Shaping a nanobody to a RelE/ParE family toxin

How does a binder grip a surface where oily side chains sit among charged ones? The helical face of this toxin mixes aromatic and aliphatic groups with arginines, amides and an aspartate, so a partner must cover the greasy parts without stranding a charge. The target is a RelE/ParE family toxin from a type II toxin-antitoxin system of an unclassified Asticcacaulis, and the binder is a nanobody.

Target sequence: MTAKLLAQARADMRQAFNFIRAENPQAADNLITAIQKSISLIETKPFIGRFDPEDNTREWSIPRWPYVIVYRVRGENIDVLRVWHTRRDRFSDN

Starting nanobody: QVQLVESGGGLVQAGGSLRLSCAASRSISNFFLMGWYRQAPGKQRELVADIFLGGITNYADSVKGRFTIARDNAKNTAYLQMNSLKPEDTAVYYCNAESPANPDEELWGQGTQVTVSS

Predicted complex (target, then binder):
């Protein structure tokens, strides 16, 4: 399956990167790499994330980071909808 | 002052290949996002491909499987390999980069012409 980063997920990643980079530029780079690795895992195991039947989405917690990937499986494609901080920095659903 | 310097455009026959490059004019912090847009005469500028600092890529559907974007973070440079070129790929190609320090600050290259003849 092939994942596509939707615009909101790309904006979430930008905000997370810039937030962390203010204190630790190397950690910000490491977060982007960790997101890439998690997306690759989701491409091979699309149903690994916790299912939310209300929204028809799945949620995967990025190992060793306080971020989750919110995604939806659509046939043979995966839409990455959001990349949220677990508690503080979630954006509105739109 | 940082500028994006594009190279690699030109005239090629259909089915041919070109490789574009885009480099920052001096060493700075790595761009969060680098990519190419293209604009054909009478059309709106459209995204061709982009690549995030960690290597995540996005492609326009019209170029998937034919174009490959890559980046060299040590040189703060992006490359667009364009294979199996078609006349409809004829356009001015613009490099674009987004500063990680200031997301409202975008940089654009001057544009390089790619012409694909039948």
């Amino acid at each position: 399956m092939t994942a596509k980063l939707l615009a909101q997920a790309r904006a979430d990643m930008r905000q997370a990167f810039n937030f962390i980079r203010a204190e630790n530029p190397q950690a910000a780079d490491n977060l982007i790499t960790a997101i890439q690795k998690s997306i690759s895992l989701i491409e091979t195991k699309p149903f690994i994330g916790r299912f939310d039947p209300e929204d028809n989405t799945r949620e995967w917690s990025i190992p060793r980071w306080p971020y989750v990937i919110v995604y939806r499986v659509r046939g043979e494609n995966i839409d990455v909808l959001r990349v949220w901080h677990t508690r503080r920095d979630r954006f509105s659903d739109n | 002052q940082v500028q994006l310097v594009e190279s690699g455009g030109g005239l090629v026959q259909a089915g041919g290949s070109l490789r574009l490059s885009c480099a920052a004019s001096r060493s700075i912090s790595n761009f969060f996002l680098m990519g190419w847009y293209r604009q054909a005469p009478g059309k709106q500028r459209e995204l061709v491909a982009d690549i995030f600092l960690g290597g995540i890529t996005n492609y326009a559907d019209s170029v998937k499987g034919r174009f490959t974007i890559a980046r060299d973070n040590a040189k703060n440079t992006a490359y667009l390999q364009m294979n199996s070129l078609k006349p409809e790929d004829t356009a001015v190609y613009y490099c674009n980069a987004e500063s990680p320090a200031n997301p409202d600050e975008e940089l654009w290259g001057q544009g390089t012409q790619v012409t694909v003849s039948s």

Residues are numbered sequentially along each chain, not by an antibody scheme. All structures here are predicted, and every verdict on binding is computed from them rather than measured. The starting nanobody, which has no reliable placement on the target, is the first working design.

If the F32L/A101E mutant were built, would it be predicted to beat the working design? Most likely, yes. The binder now settles onto the target, with L32 in CDR1 against the target's F17, I32 and R14. E101 in CDR3 finds no lasting partner. Leucine suits such a greasy patch, though the swaps arrive together and neither can claim the gain alone. Both are carried forward.

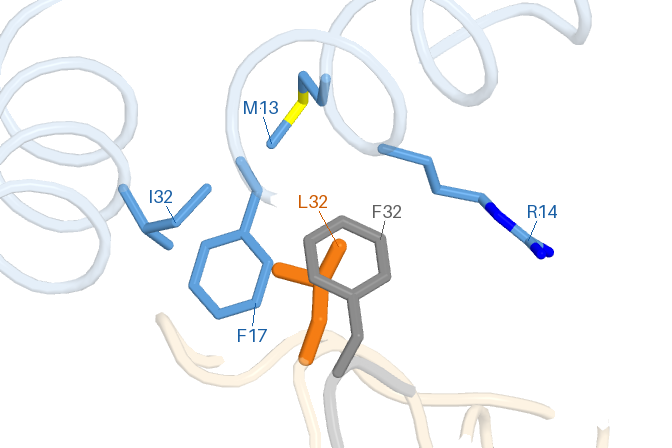
F32L is shown near the target's M13, R14, F17 and I32, with the old side chain gray, the new one orange and target residues blue. Dashes in these pictures mark polar contacts in a single prediction; a bond that most other predictions lack is treated as absent in the text.

What should be expected from L32Y/P100K? A steep decline in predicted binding. L32 had been nestled in its patch and P100 in CDR3 grazing the target's R21, but the mutant cannot be placed reliably. A bulky, hydroxyl-bearing ring may fit the patch poorly, though the lysine could share the blame.

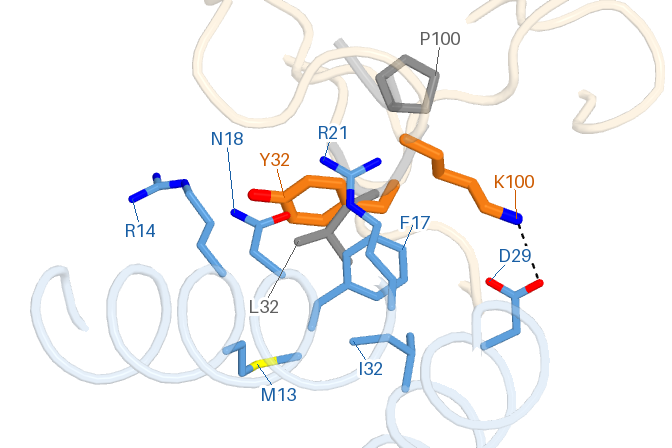
L32Y/P100K is shown with target residues including F17, R21, D29 and I32.

Does G55D/I56L help, hurt or do neither? It hurts predicted binding. In CDR2, G55 had skimmed the target's Q36 while I56 rested against L5 and Q36, and afterward the docking is uncertain. Losing glycine's flexibility or isoleucine's shape could be responsible.

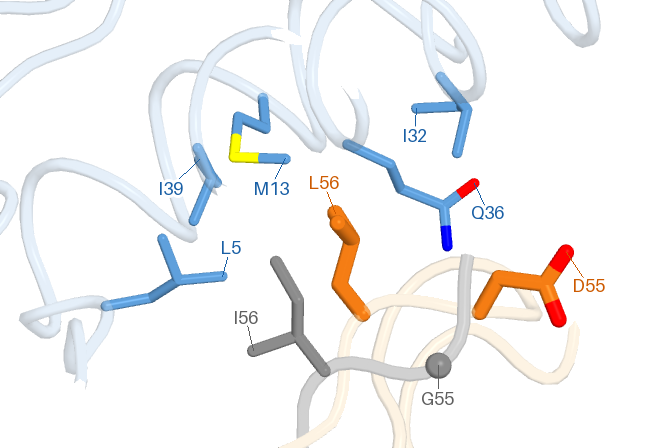
G55D/I56L is shown near the target's L5, I32 and Q36.

Is L32F/L33F/I56S/P100A a gain, a loss or a wash? A wash, by prediction, although the binder shifts. F32 adds the target's M13 to the leucine's contacts, and F33 lies against its L5 and R10. S56 trades packing for hydrogen bonding to the target's Q36, while A100 meets F17 and bonds through the backbone to N18. The binder's E101 pairs with R21, and its F52 moves from R10 to I32. These new contacts bring no net benefit, so the working design stands.

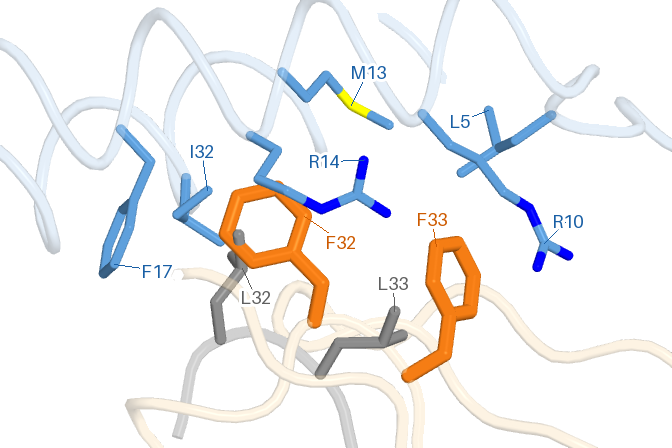
L32F and L33F are shown with the target's L5, R10, M13, R14, F17 and I32.

Is predicted binding enhanced by L32F/E105V? No, it is diminished. F32 again reaches the target's M13 as well as R14, F17 and I32, and position 105 in CDR3 has no stable contact either way. The contacts do not explain the drop.

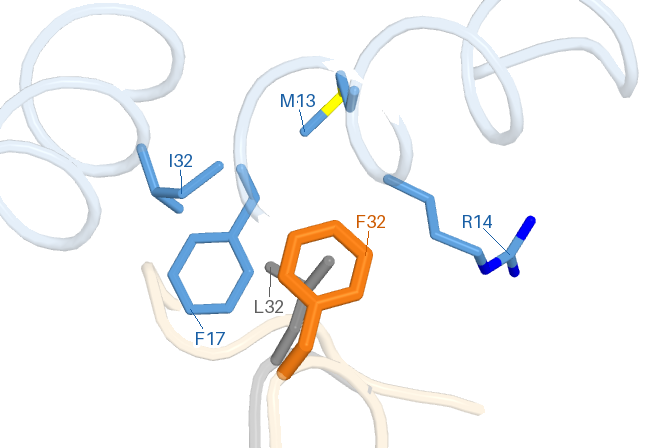
L32F is shown beside the target's M13, R14, F17 and I32.

Would N58W/P103G be expected to bind better or worse? Far worse. N58 in CDR2 had lightly touched the target's K4 and R10, and P103 in CDR3 had leaned on N18, but no dependable complex remains. Tryptophan may crowd the edge of the site, or glycine may slacken the loop.

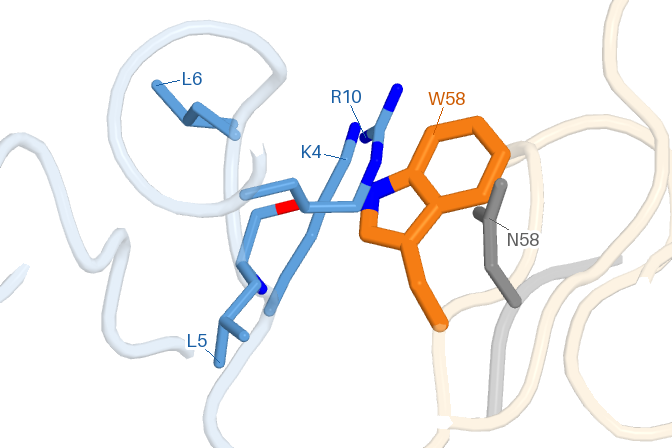
N58W is shown near the target's K4, L5, L6 and R10.

Would S99Y outdo the working design in the model? Probably not; it falls short. This CDR3 serine only brushed the target's R21, yet tyrosine leaves the placement in doubt. The cause may lie in the loop's shape, which the contacts cannot show.

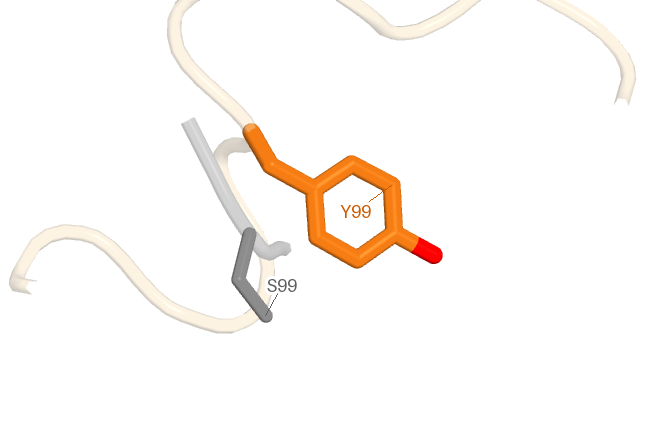
S99Y is shown, with no target residue close enough to draw.

What outcome should be anticipated from P100K alone? A predicted decline. The proline's faint contact with the target's R21 gives way to an unsettled complex. On this design, lysine apparently offers too little to replace a ring that stiffens the loop.

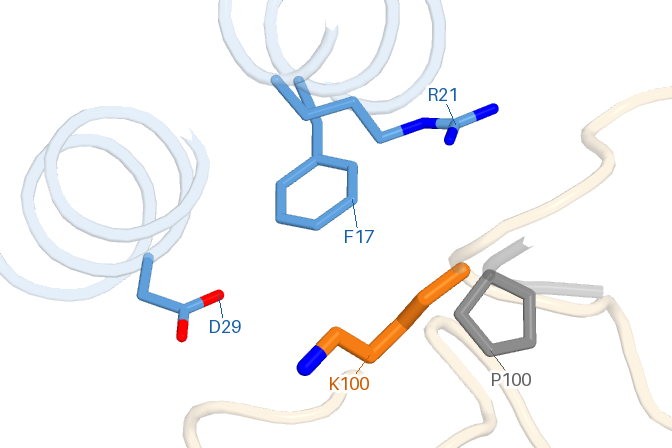
P100K is shown with the target's F17, R21 and D29.

Is L32S helpful, harmful or neutral? Very harmful to predicted binding. Without leucine against the target's R14, F17 and I32, the binder has no clear seat. This lone swap suggests that a small polar group cannot cover the patch.

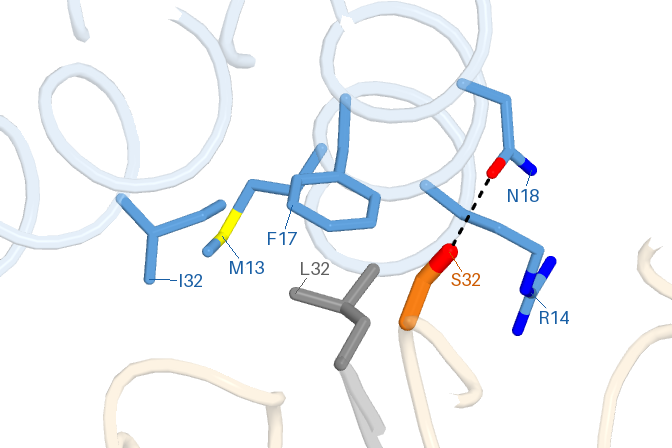
L32S is shown near target residues including R14, F17 and I32.

Gain, loss or wash for S99E? A large predicted loss. Although the serine lay near the target's R21, glutamate yields no trustworthy complex in which a salt bridge could be seen. A nearby opposite charge does not guarantee a pairing.

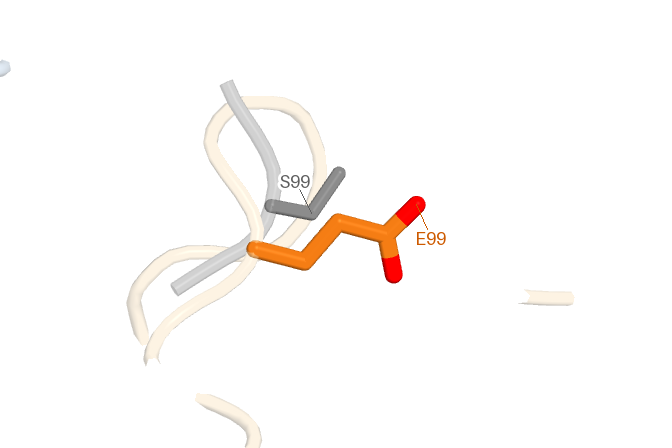
S99E is shown, with no target residue in drawing range.

Does N30D/F52W/G54A/P100K enhance predicted binding? Yes, it does. In CDR2, W52 keeps the phenylalanine's contacts with the target's R10 and M13 and exchanges L5 for R14; its broad ring suits arginine side chains. A54 sits against the target's I32 and T33, where glycine had only skimmed I32 and Q36. K100 lies along the target's F17, forms a salt bridge with D29 and makes a backbone hydrogen bond to R21. D30 in CDR1 loses the asparagine's slight touch on R21.

Elsewhere, the binder's N58 bonds to the backbone of the target's L5, and its D61 pairs with K4. Since P100K hurt on its own, its value seems to depend on its neighbors, and no single swap can be credited. All four join the working design.

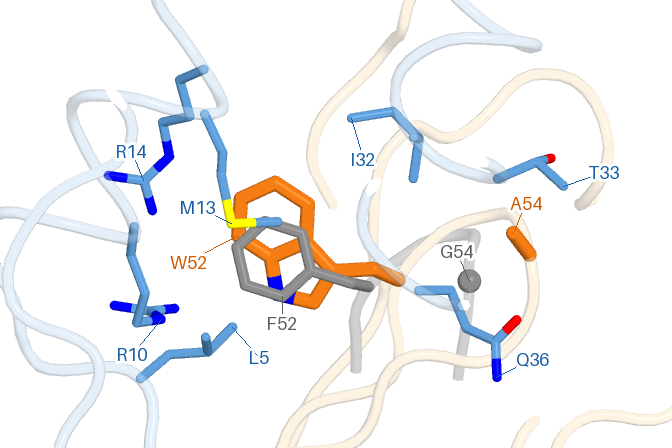
F52W and G54A are shown with target residues including R10, M13, R14, I32 and T33.

Better or worse with D104G? Better, the model predicts. The CDR3 aspartate had no steady partner, and glycine just reaches the target's R14. The binder's K100 now rests against R21 instead of hydrogen bonding to it. Shedding an unpaired charge or freeing the backbone may let the loop settle. The swap is kept.

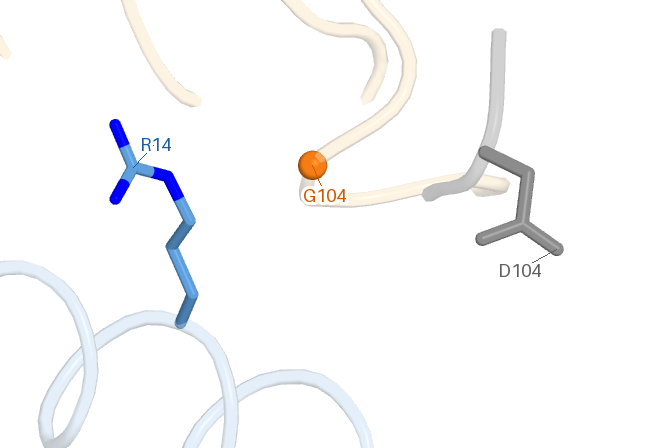
D104G is shown near the target's R14, with the old binder laid onto the new pose.

Would L53I/E98D be predicted to beat the working design? Probably not; it falls behind. I53 in CDR2 still meets the target's D29 and I32. D98 in CDR3 keeps the salt bridge to R14 but loses glutamate's packing against it. The shorter side chain may be the cost, though it is not tested alone, and new contacts from the binder's L47 to R10 and W52 to R14 do not compensate.

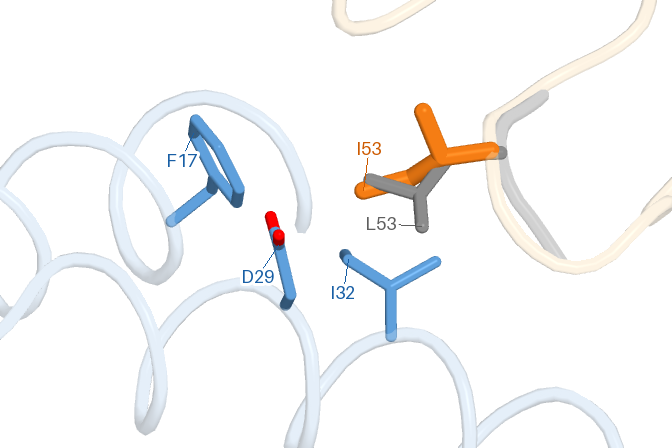
L53I is shown with the target's F17, D29 and I32.

What would L32I/L33F/Y59F/G104D be expected to do? Cause a sharp decline in binding. L32 had been against the target's F17 and I32, with L33 and G104 near R14 and Y59 near K4. The mutant has no convincing fit. It undoes a favorable swap and reshapes CDR1, so the blame cannot be assigned.

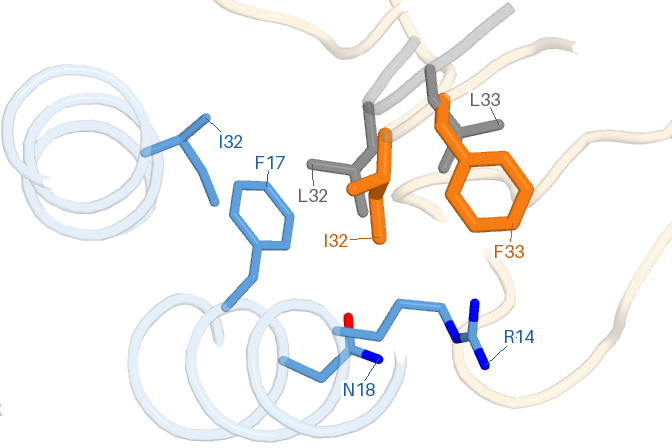
L32I and L33F are shown near the target's R14, F17, N18 and I32.

Does L32F alone help, hurt or leave things level? It hurts predicted binding badly. The leucine's fit against the target's F17 and I32 goes, and no reliable arrangement replaces it. Phenylalanine was accommodated in earlier mutants, so the remodeled interface may leave less room for a ring.

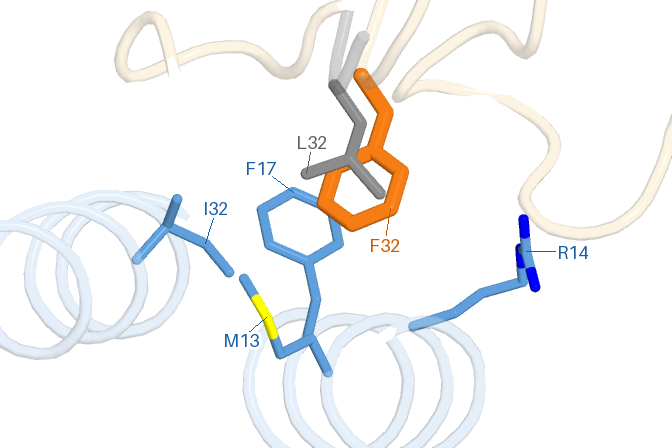
L32F is shown with the target's M13, R14, F17 and I32.

Is L32Q/G104S a gain, a loss or a wash? A heavy predicted loss. With L32 gone from the target's F17 and I32, and G104 from beside R14, the docking becomes doubtful. A polar amide in the greasy patch would echo L32S, though S104 may contribute.

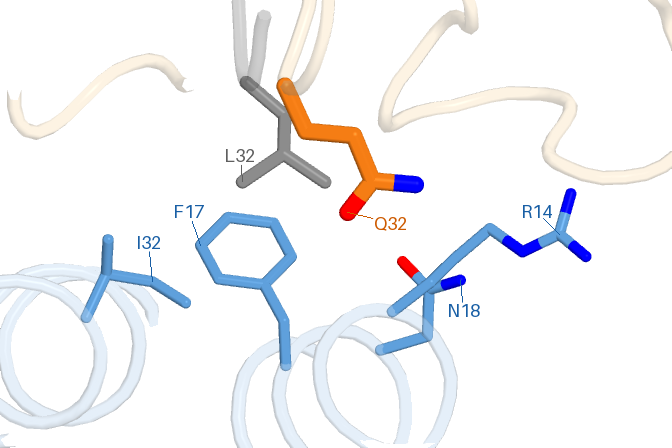
L32Q is shown near the target's R14, F17, N18 and I32.

Is predicted binding enhanced by S99L? Yes, enhanced. Neither serine nor leucine holds a steady contact with the target here, so contacts offer no explanation. Leucine might support CDR3 in a way that tyrosine and glutamate, tried on an earlier design, did not. It is carried forward.

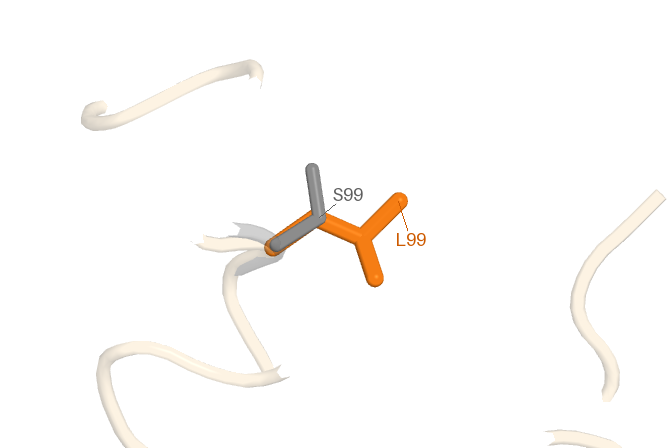
S99L is shown, with no target residue near enough to appear.

Would I56W/G104Y bind better or worse in the model? Far worse. W56 spreads from the target's Q36 onto L5, M13 and I39, and Y104 meets N18 where glycine had grazed R14. The binder's W52 gains the target's I32, and its E106 pairs with R14. However, A54 loses the target's I32 and T33, and P103 loses R14. The added bulk may pry established contacts apart.

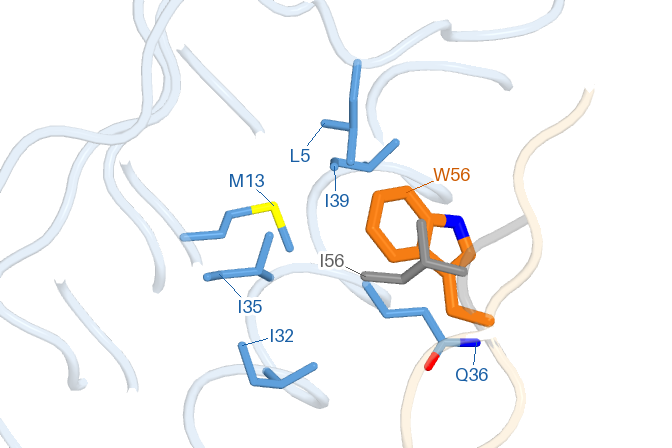
I56W is shown with target residues including L5, M13, Q36 and I39.

Would P103Q be expected to outbind the working design? Probably not; it comes up short. Proline had rested against the target's R14 and N18, whereas glutamine only brushes N18. The binder's L32 and W52 pick up R14 and its L47 picks up R10, without making up the difference. Proline probably supplies both a compact surface and loop stiffness.

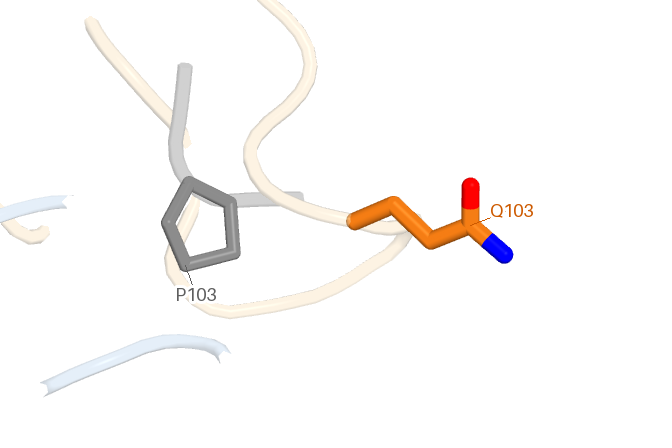
P103Q is shown with the old binder laid onto the new pose and no target residue close enough to draw.

The best design overall is the one that gained S99L, carrying N30D/F32L/F52W/G54A/S99L/P100K/A101E/D104G. It is predicted to bind far better than the start, and its interface is modeled with confidence.

Final nanobody: QVQLVESGGGLVQAGGSLRLSCAASRSISDFLLMGWYRQAPGKQRELVADIWLAGITNYADSVKGRFTIARDNAKNTAYLQMNSLKPEDTAVYYCNAELKENPGEELWGQGTQVTVSS

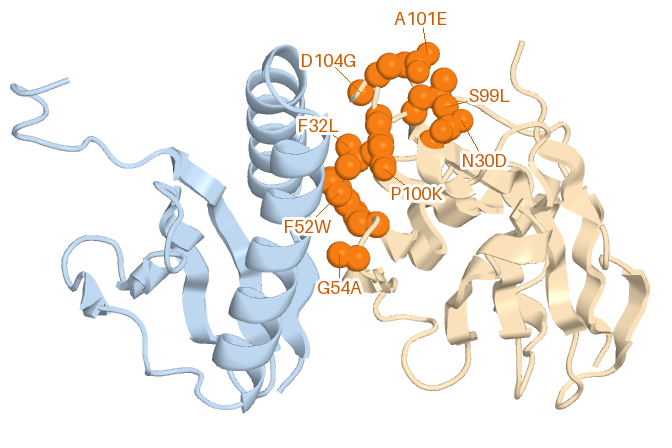
The final complex is shown with the target pale blue, the binder pale orange and side chains that differ from the start as orange spheres.

So what does this target want from a binder? The predictions favor a snug nonpolar cover over its F17 and I32, supplied by the binder's L32 and L53, with a small A54 against the target's I32 and T33. Beside these, the binder's broad W52 covers R10 and M13, I56 meets Q36, and N58 hydrogen bonds to the backbone of L5. Charges are favored where they have partners: the binder's D50 with R10, E98 with R14, and K100 with D29, the lysine also lying along F17 and R21 once the surrounding swaps are present. In CDR3, the models prefer proline at 103 against the target's R14 and N18, glycine at 104 and leucine at 99.

The predictions argue against polar or aromatic replacements for the binder's L32, tyrosine or glutamate at 99, and large rings at 56 and 104 together. They also give no reason to collect contacts for their own sake, since mutants that add them can come out level or worse.